Q: The target is a bacterial Fis family transcriptional regulator.

Target sequence: MGDILGYARVSTGDQDVAGQTMRLEEAGAIKVFTDVMSGKSMERPGLAELIAYARKGDTLAVVRLDRLGRSLAELLTTVETLRGQGIALLRALLQKS

Starting minibinder sequence: SRRRRIYSNMKKVVEAFKRSGIEEPTAKFEEVLKRGLRSQEELNELVEEIAMAMFHSKNISKENYQELRSLFLKLAEFFE

The predicted pose of the binder on its target:
């Protein structure tokens, strides 16, 4: 069983970073990679770094699937990359009440 | 029509799910086909379920995978 690696994509707010990081750590993430939204840039160096760091059998954890892309087509591409490398996908669930 | 195309593609998703042994999202799609789609947000959620099913299916054939992939993109076309 591999490691759980967290991915967070944040805006400029510090609360958003802390909230996603806490959720990912509660899901068992040993390391959290982060990208910051910068206008309409498609670049995700943090996600790319995660994928390069990950090994077959590791798990990518995200709070929401929309953190993996800005469109459903981009989401599909990301999902296919992860599956092809043997990286599992986990949504980090939190109780909101 | 837009609505007719959505439901036609959803029916094809159900068929592909059944051929691949994907059960839980199949029931959800069938329920929506019976009662009708309630909102754009519900459609968005169903389309994401296709991606999750594709990711987690361990016994999906290459042919069924490609069909689900194509249906995903066709349904995603209706997002605004």
């Amino acid at each position: 069983m591999g490691d759980i690696l967290g991915y967070a994509r944040v805006s400029t707010g510090d609360q958003d970073v802390a909230g996603q990081t806490m959720r990912l750590e509660e899901a068992g993430a040993i390391k959290v990679f982060t990208d910051v939204m910068s206008g309409k840039s498609m670049e995700r160096p943090g996600l790319a770094e995660l994928i390069a760091y990950a090994r077959k059998g590791d798990t990518l954890a995200v709070v929401r699937l929309d953190r993996l892309g800005r469109s459903l087509a981009e989401l599909l591409t990301t999902v296919e990359t992860l599956r092809g490398q043997g990286i599992a996908l986990l949504r980090a669930l939190l109780q909101k009440s | 029509s837009r609505r007719r195309r959505i439901y036609s593609n959803m029916k094809k998703v159900v068929e592909a799910f059944k051929r691949s042994g994907i059960e839980e999202p199949t029931a959800k799609f069938e329920e929506v086909l019976k009662r009708g789609l309630r909102s754009q947000e519900e459609l968005n959620e169903l389309v994401e379920e296709i991606a999750m099913a594709m990711f987690h299916s361990k016994n999906i054939s290459k042919e069924n995978y490609q069909e689900l992939r194509s249906l995903f993109l066709k349904l995603a076309e209706f997002f605004e």

A: All structures and mutation effects discussed here are computed predictions rather than measurements.

Q: What does p.Arg69Glu do in the binder's fourth helix?

A: It underperforms the parent in silico. Arg69 lies against target Leu76 and forms a salt bridge with target Glu80. The variant has no reliable pose, but reversing the charge probably turns that attraction into repulsion.

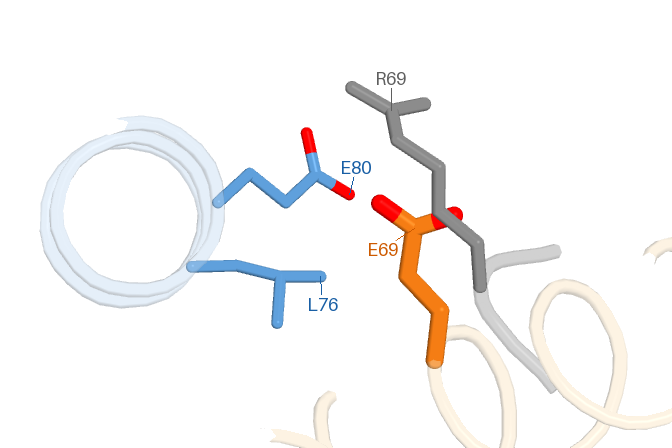
Binder p.Arg69Glu near target Leu76 and Glu80, with the old side chain gray, the new one orange and target residues blue. Here and below, any dashes link polar atoms that lie close in one sampled model; the description keeps to bonds found in a majority of the models.

Q: And p.Ala51Tyr + p.Phe72Arg, in the third and fourth helices?

A: The pair underperforms badly, with no dependable placement. Ala51 only grazes target Val79, while Phe72 rests against target Leu72 and Leu76. Crowding from tyrosine or a charge among the leucines could be responsible.

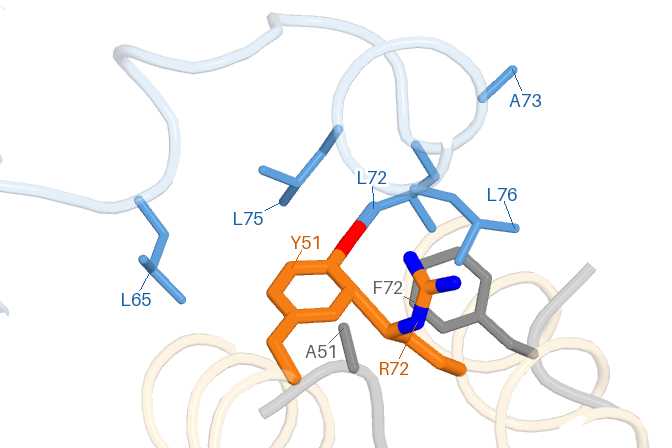
Binder p.Ala51Tyr + p.Phe72Arg with target Leu65, Leu72, Ala73, Leu75 and Leu76.

Q: How does p.Arg69Gln fare?

A: It underperforms, and its pose is uncertain. Glutamine is polar but neutral, so it cannot reproduce the salt bridge to target Glu80.

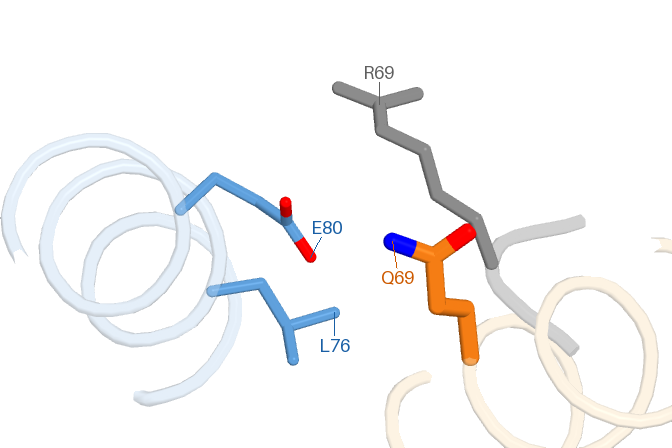
Binder p.Arg69Gln beside target Leu76 and Glu80.

Q: What about p.Arg69Gly + p.Phe79Ala, both in the fourth helix?

A: This variant underperforms by a wide margin and cannot be placed confidently. It removes both the salt bridge and a ring touching target Leu72, and glycine may loosen the helix. This comparison cannot apportion the loss.

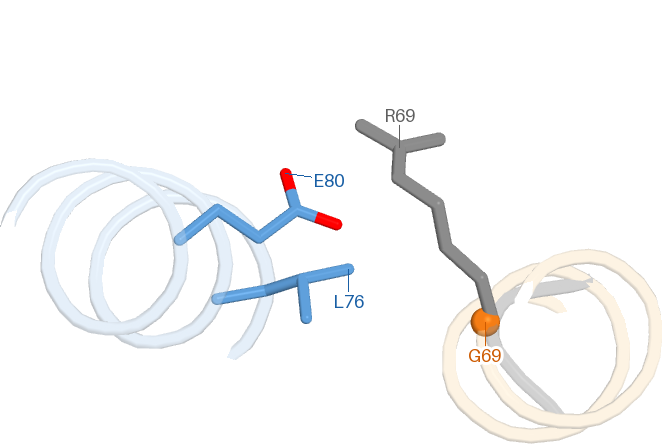
Binder p.Arg69Gly, overlaid on the parent's pose, with target Leu76 and Glu80.

Q: And p.Arg69Val?

A: It underperforms heavily, leaving no trustworthy pose. Valine cannot pair with target Glu80, and its short, branched side chain suits helices poorly, which may explain why it costs more than glutamine or glutamate.

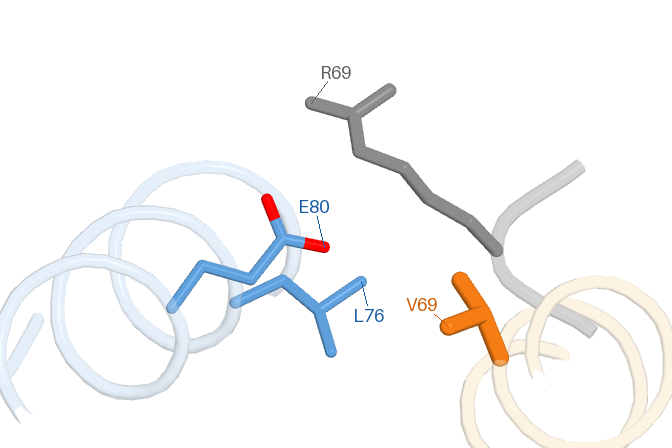
Binder p.Arg69Val beside target Leu76 and Glu80.

Q: What happens one helical turn earlier, with p.Tyr65Arg?

A: The variant underperforms. Tyr65 hydrogen-bonds to target Glu80 and leans on target Arg83. The new arrangement is unresolved, but arginine may fit less well than the ring and be repelled by that target arginine.

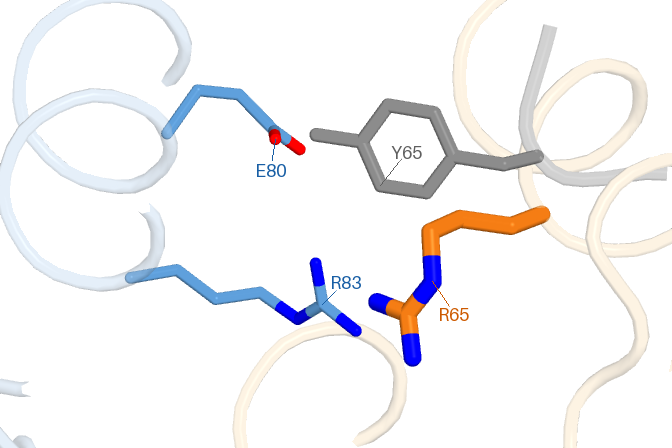
Binder p.Tyr65Arg with target Glu80 and Arg83.

Q: How about p.Ile60Glu + p.Phe72Glu?

A: Together they underperform severely, without a convincing pose. Ile60, in a binder loop, only brushes target Arg83. Putting a charge where Phe72 meets the target's leucines seems the likelier problem, though neither mutation is isolated.

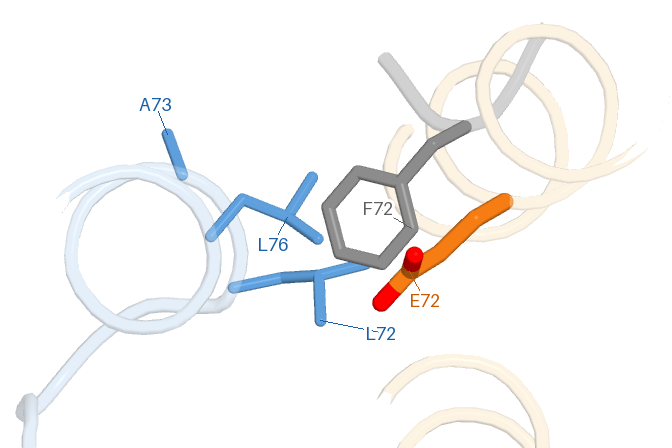
Binder p.Phe72Glu with target Leu72, Ala73 and Leu76.

Q: What does p.Phe72Tyr do?

A: It outperforms in silico and becomes the parent. The ring still meets target Leu72 and Leu76, while the added hydroxyl allows a hydrogen bond to the backbone of target Leu72. Binder Met54 also gains contact with target Leu76. Adding a bond while preserving the packing plausibly explains the gain.

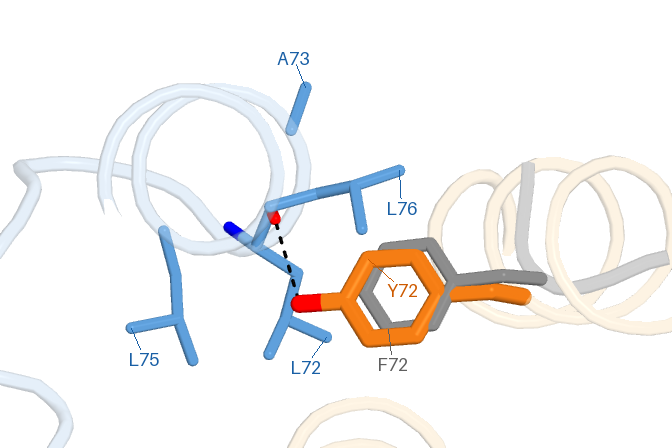
Binder p.Phe72Tyr with target Leu72, Ala73, Leu75 and Leu76.

Q: And p.Glu48Gly, in the third helix?

A: It greatly underperforms the new parent. Although charged at its tip, Glu48 nestles against target Leu65. No firm pose emerges with glycine, which presumably gives up that contact and weakens the helix.

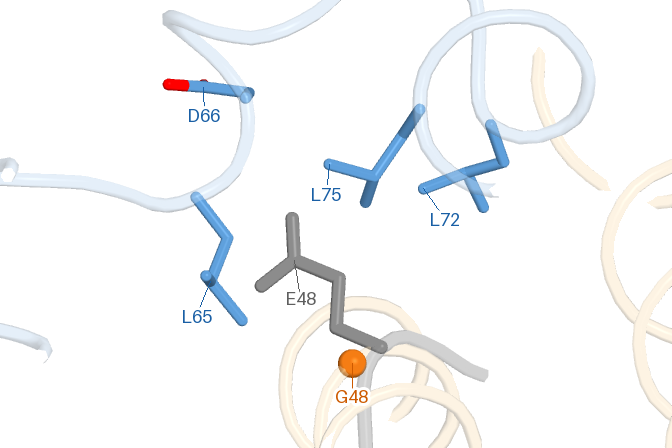
Binder p.Glu48Gly with target Leu65, Asp66, Leu72 and Leu75.

Q: How does p.Tyr65Glu compare?

A: It underperforms sharply, and its placement is unclear. Tyrosine donates a hydrogen bond to target Glu80, whereas glutamate would likely confront that residue with another negative charge.

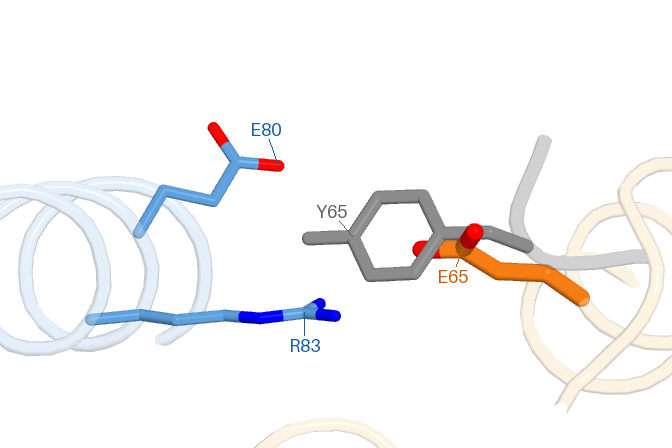
Binder p.Tyr65Glu beside target Glu80 and Arg83.

Q: What about p.Tyr72Gly?

A: The variant underperforms by a long way, with no reliable complex predicted. Glycine has nothing to replace the ring against target Leu72 and Leu76 or the hydrogen bond to the target backbone, so this patch probably goes uncovered.

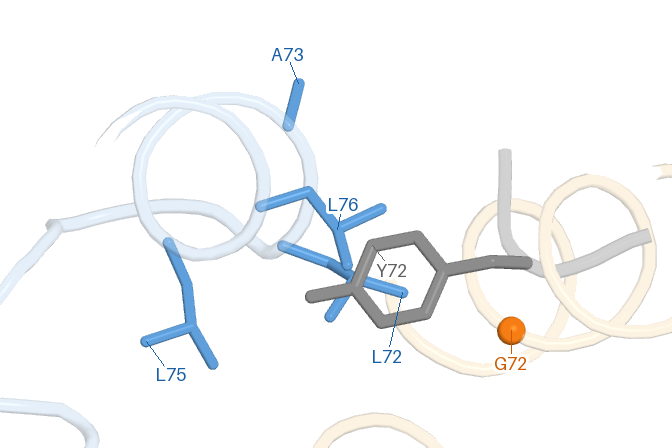
Binder p.Tyr72Gly with target Leu72, Ala73, Leu75 and Leu76.

Q: And p.Phe79Ala on its own?

A: It outperforms the parent and is carried forward. Phenylalanine sits against target Leu72 and alanine scarcely reaches it, so the contacts do not explain the gain. The result points toward p.Arg69Gly as the problem in the earlier pair, although the parent differs.

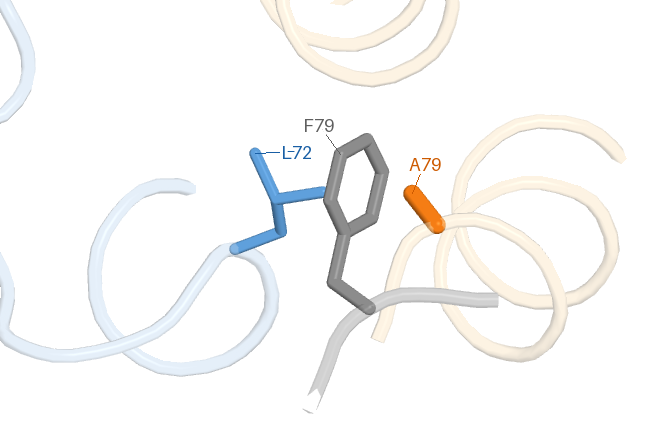
Binder p.Phe79Ala beside target Leu72.

Q: What comes of p.Met52Tyr + p.Tyr65Ala?

A: It roughly matches the parent and is not kept. In the third helix, Tyr52 retains methionine's contacts with target Leu65, Leu89 and Arg91 and adds a hydrogen bond to that arginine's backbone. Ala65 loses the bond to target Glu80. Binder Glu48 also gains contact with target Leu75 but approaches the like charge of target Asp66. Gains and losses may cancel.

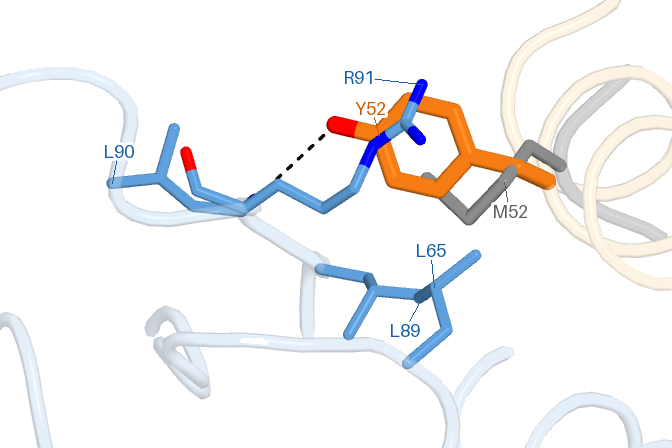
Binder p.Met52Tyr with target Leu65, Leu89, Leu90 and Arg91.

Q: What does p.Tyr65Ala do alone?

A: It underperforms by a large margin. The hydrogen bond to target Glu80 disappears, and alanine makes no lasting contact. Since the preceding variant differs only by p.Met52Tyr, that mutation appears to compensate, perhaps through its backbone bond.

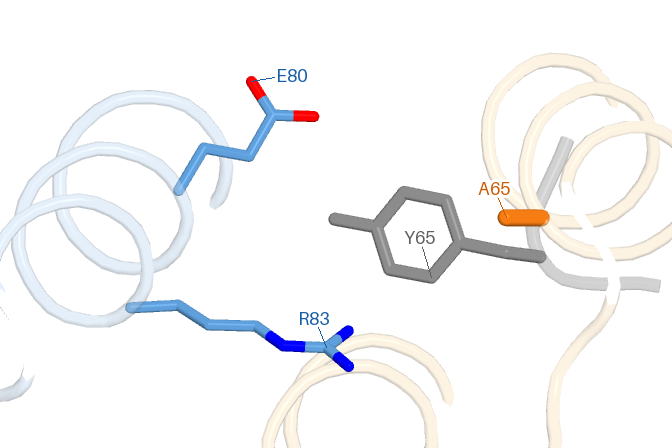
Binder p.Tyr65Ala beside target Glu80 and Arg83.

Q: How about p.Glu48Asp?

A: It underperforms heavily, and the pose is unsettled. Aspartate keeps the charge but is one carbon shorter and less favorable in helices. Taken with the glycine result, this suggests that reach toward target Leu65 or helix stability matters beyond charge alone.

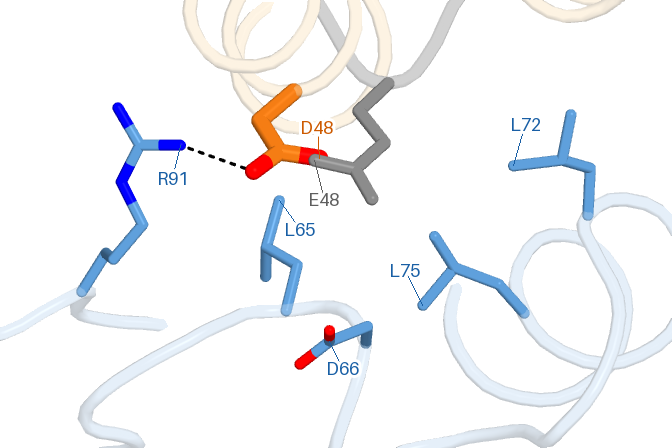
Binder p.Glu48Asp with target Leu65, Asp66, Leu72, Leu75 and Arg91.

Q: And p.Asn44Lys + p.Glu80Asp, in the binder's third helix and at its C-terminus?

A: The pair outperforms in silico, and both mutations join the parent. Lys44 lies against target Leu72, as asparagine does. The binder's own Glu80 skims target Ser71 and Leu72, while its replacement has no persistent contact. These small changes offer no clear explanation, and neither mutation can be credited separately.

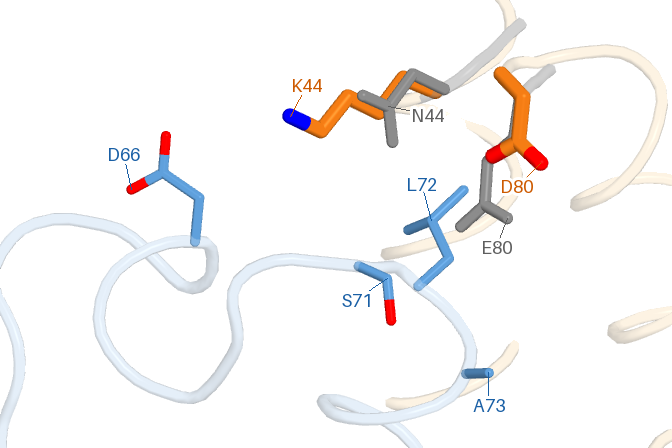
Binder p.Asn44Lys + p.Glu80Asp with target Asp66, Ser71, Leu72 and Ala73.

Q: What does p.Phe55Asn do in the third helix?

A: It outperforms the parent and is kept. Phe55 contacts target Val79, Leu82, Arg83, Ala88 and Leu89, and its backbone hydrogen-bonds to that arginine. Asparagine keeps only the packing against target Ala88 and Leu89, but hydrogen-bonds to the backbone of target Ile87 and Leu89. Binder Met54 again picks up contact with target Leu76. An amide can both donate and accept hydrogen bonds, so it may suit this exposed stretch of target strand better than a large ring.

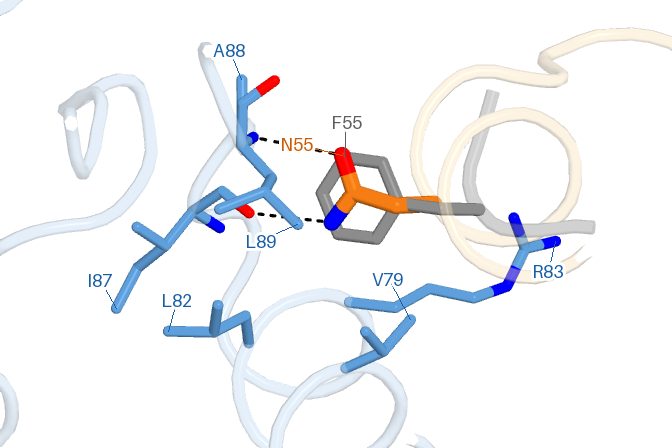
Binder p.Phe55Asn with target Val79, Leu82, Arg83, Ile87, Ala88 and Leu89.

Q: Which design ranks highest overall?

A: The one carrying p.Asn44Lys + p.Phe55Asn + p.Phe72Tyr + p.Phe79Ala + p.Glu80Asp. It far outperforms the start in silico, and its interface is predicted with confidence.

Its sequence is: SRRRRIYSNMKKVVEAFKRSGIEEPTAKFEEVLKRGLRSQEELKELVEEIAMAMNHSKNISKENYQELRSLYLKLAEFAD

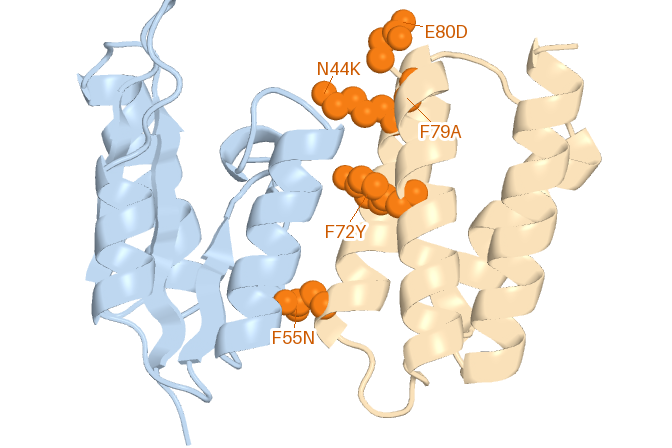
The final complex, with the target pale blue, the binder pale orange and side chains that differ from the start as orange spheres.

Q: What does this target want from a binder?

A: The predictions favor covering its leucines while satisfying nearby polar groups. Binder Tyr72 does both at target Leu72 and Leu76, supported by binder Lys44, Val47, Met54, Leu73 and Ala76. Binder Glu48 and Met52 supply long side chains against target Leu65, and tyrosine looks promising at 52, though it appears only alongside Ala65. An amide at binder position 55 suits the backbone of target Ile87 and Leu89. Target Glu80 is best served by a positive charge from binder Arg69 and a hydrogen bond from binder Tyr65, while alanine suffices at binder position 79.

In the binder, the predictions disfavor charge or glycine at 72, neutral or acidic replacements at 69, loss of the tyrosine at 65, and a shorter side chain at 48.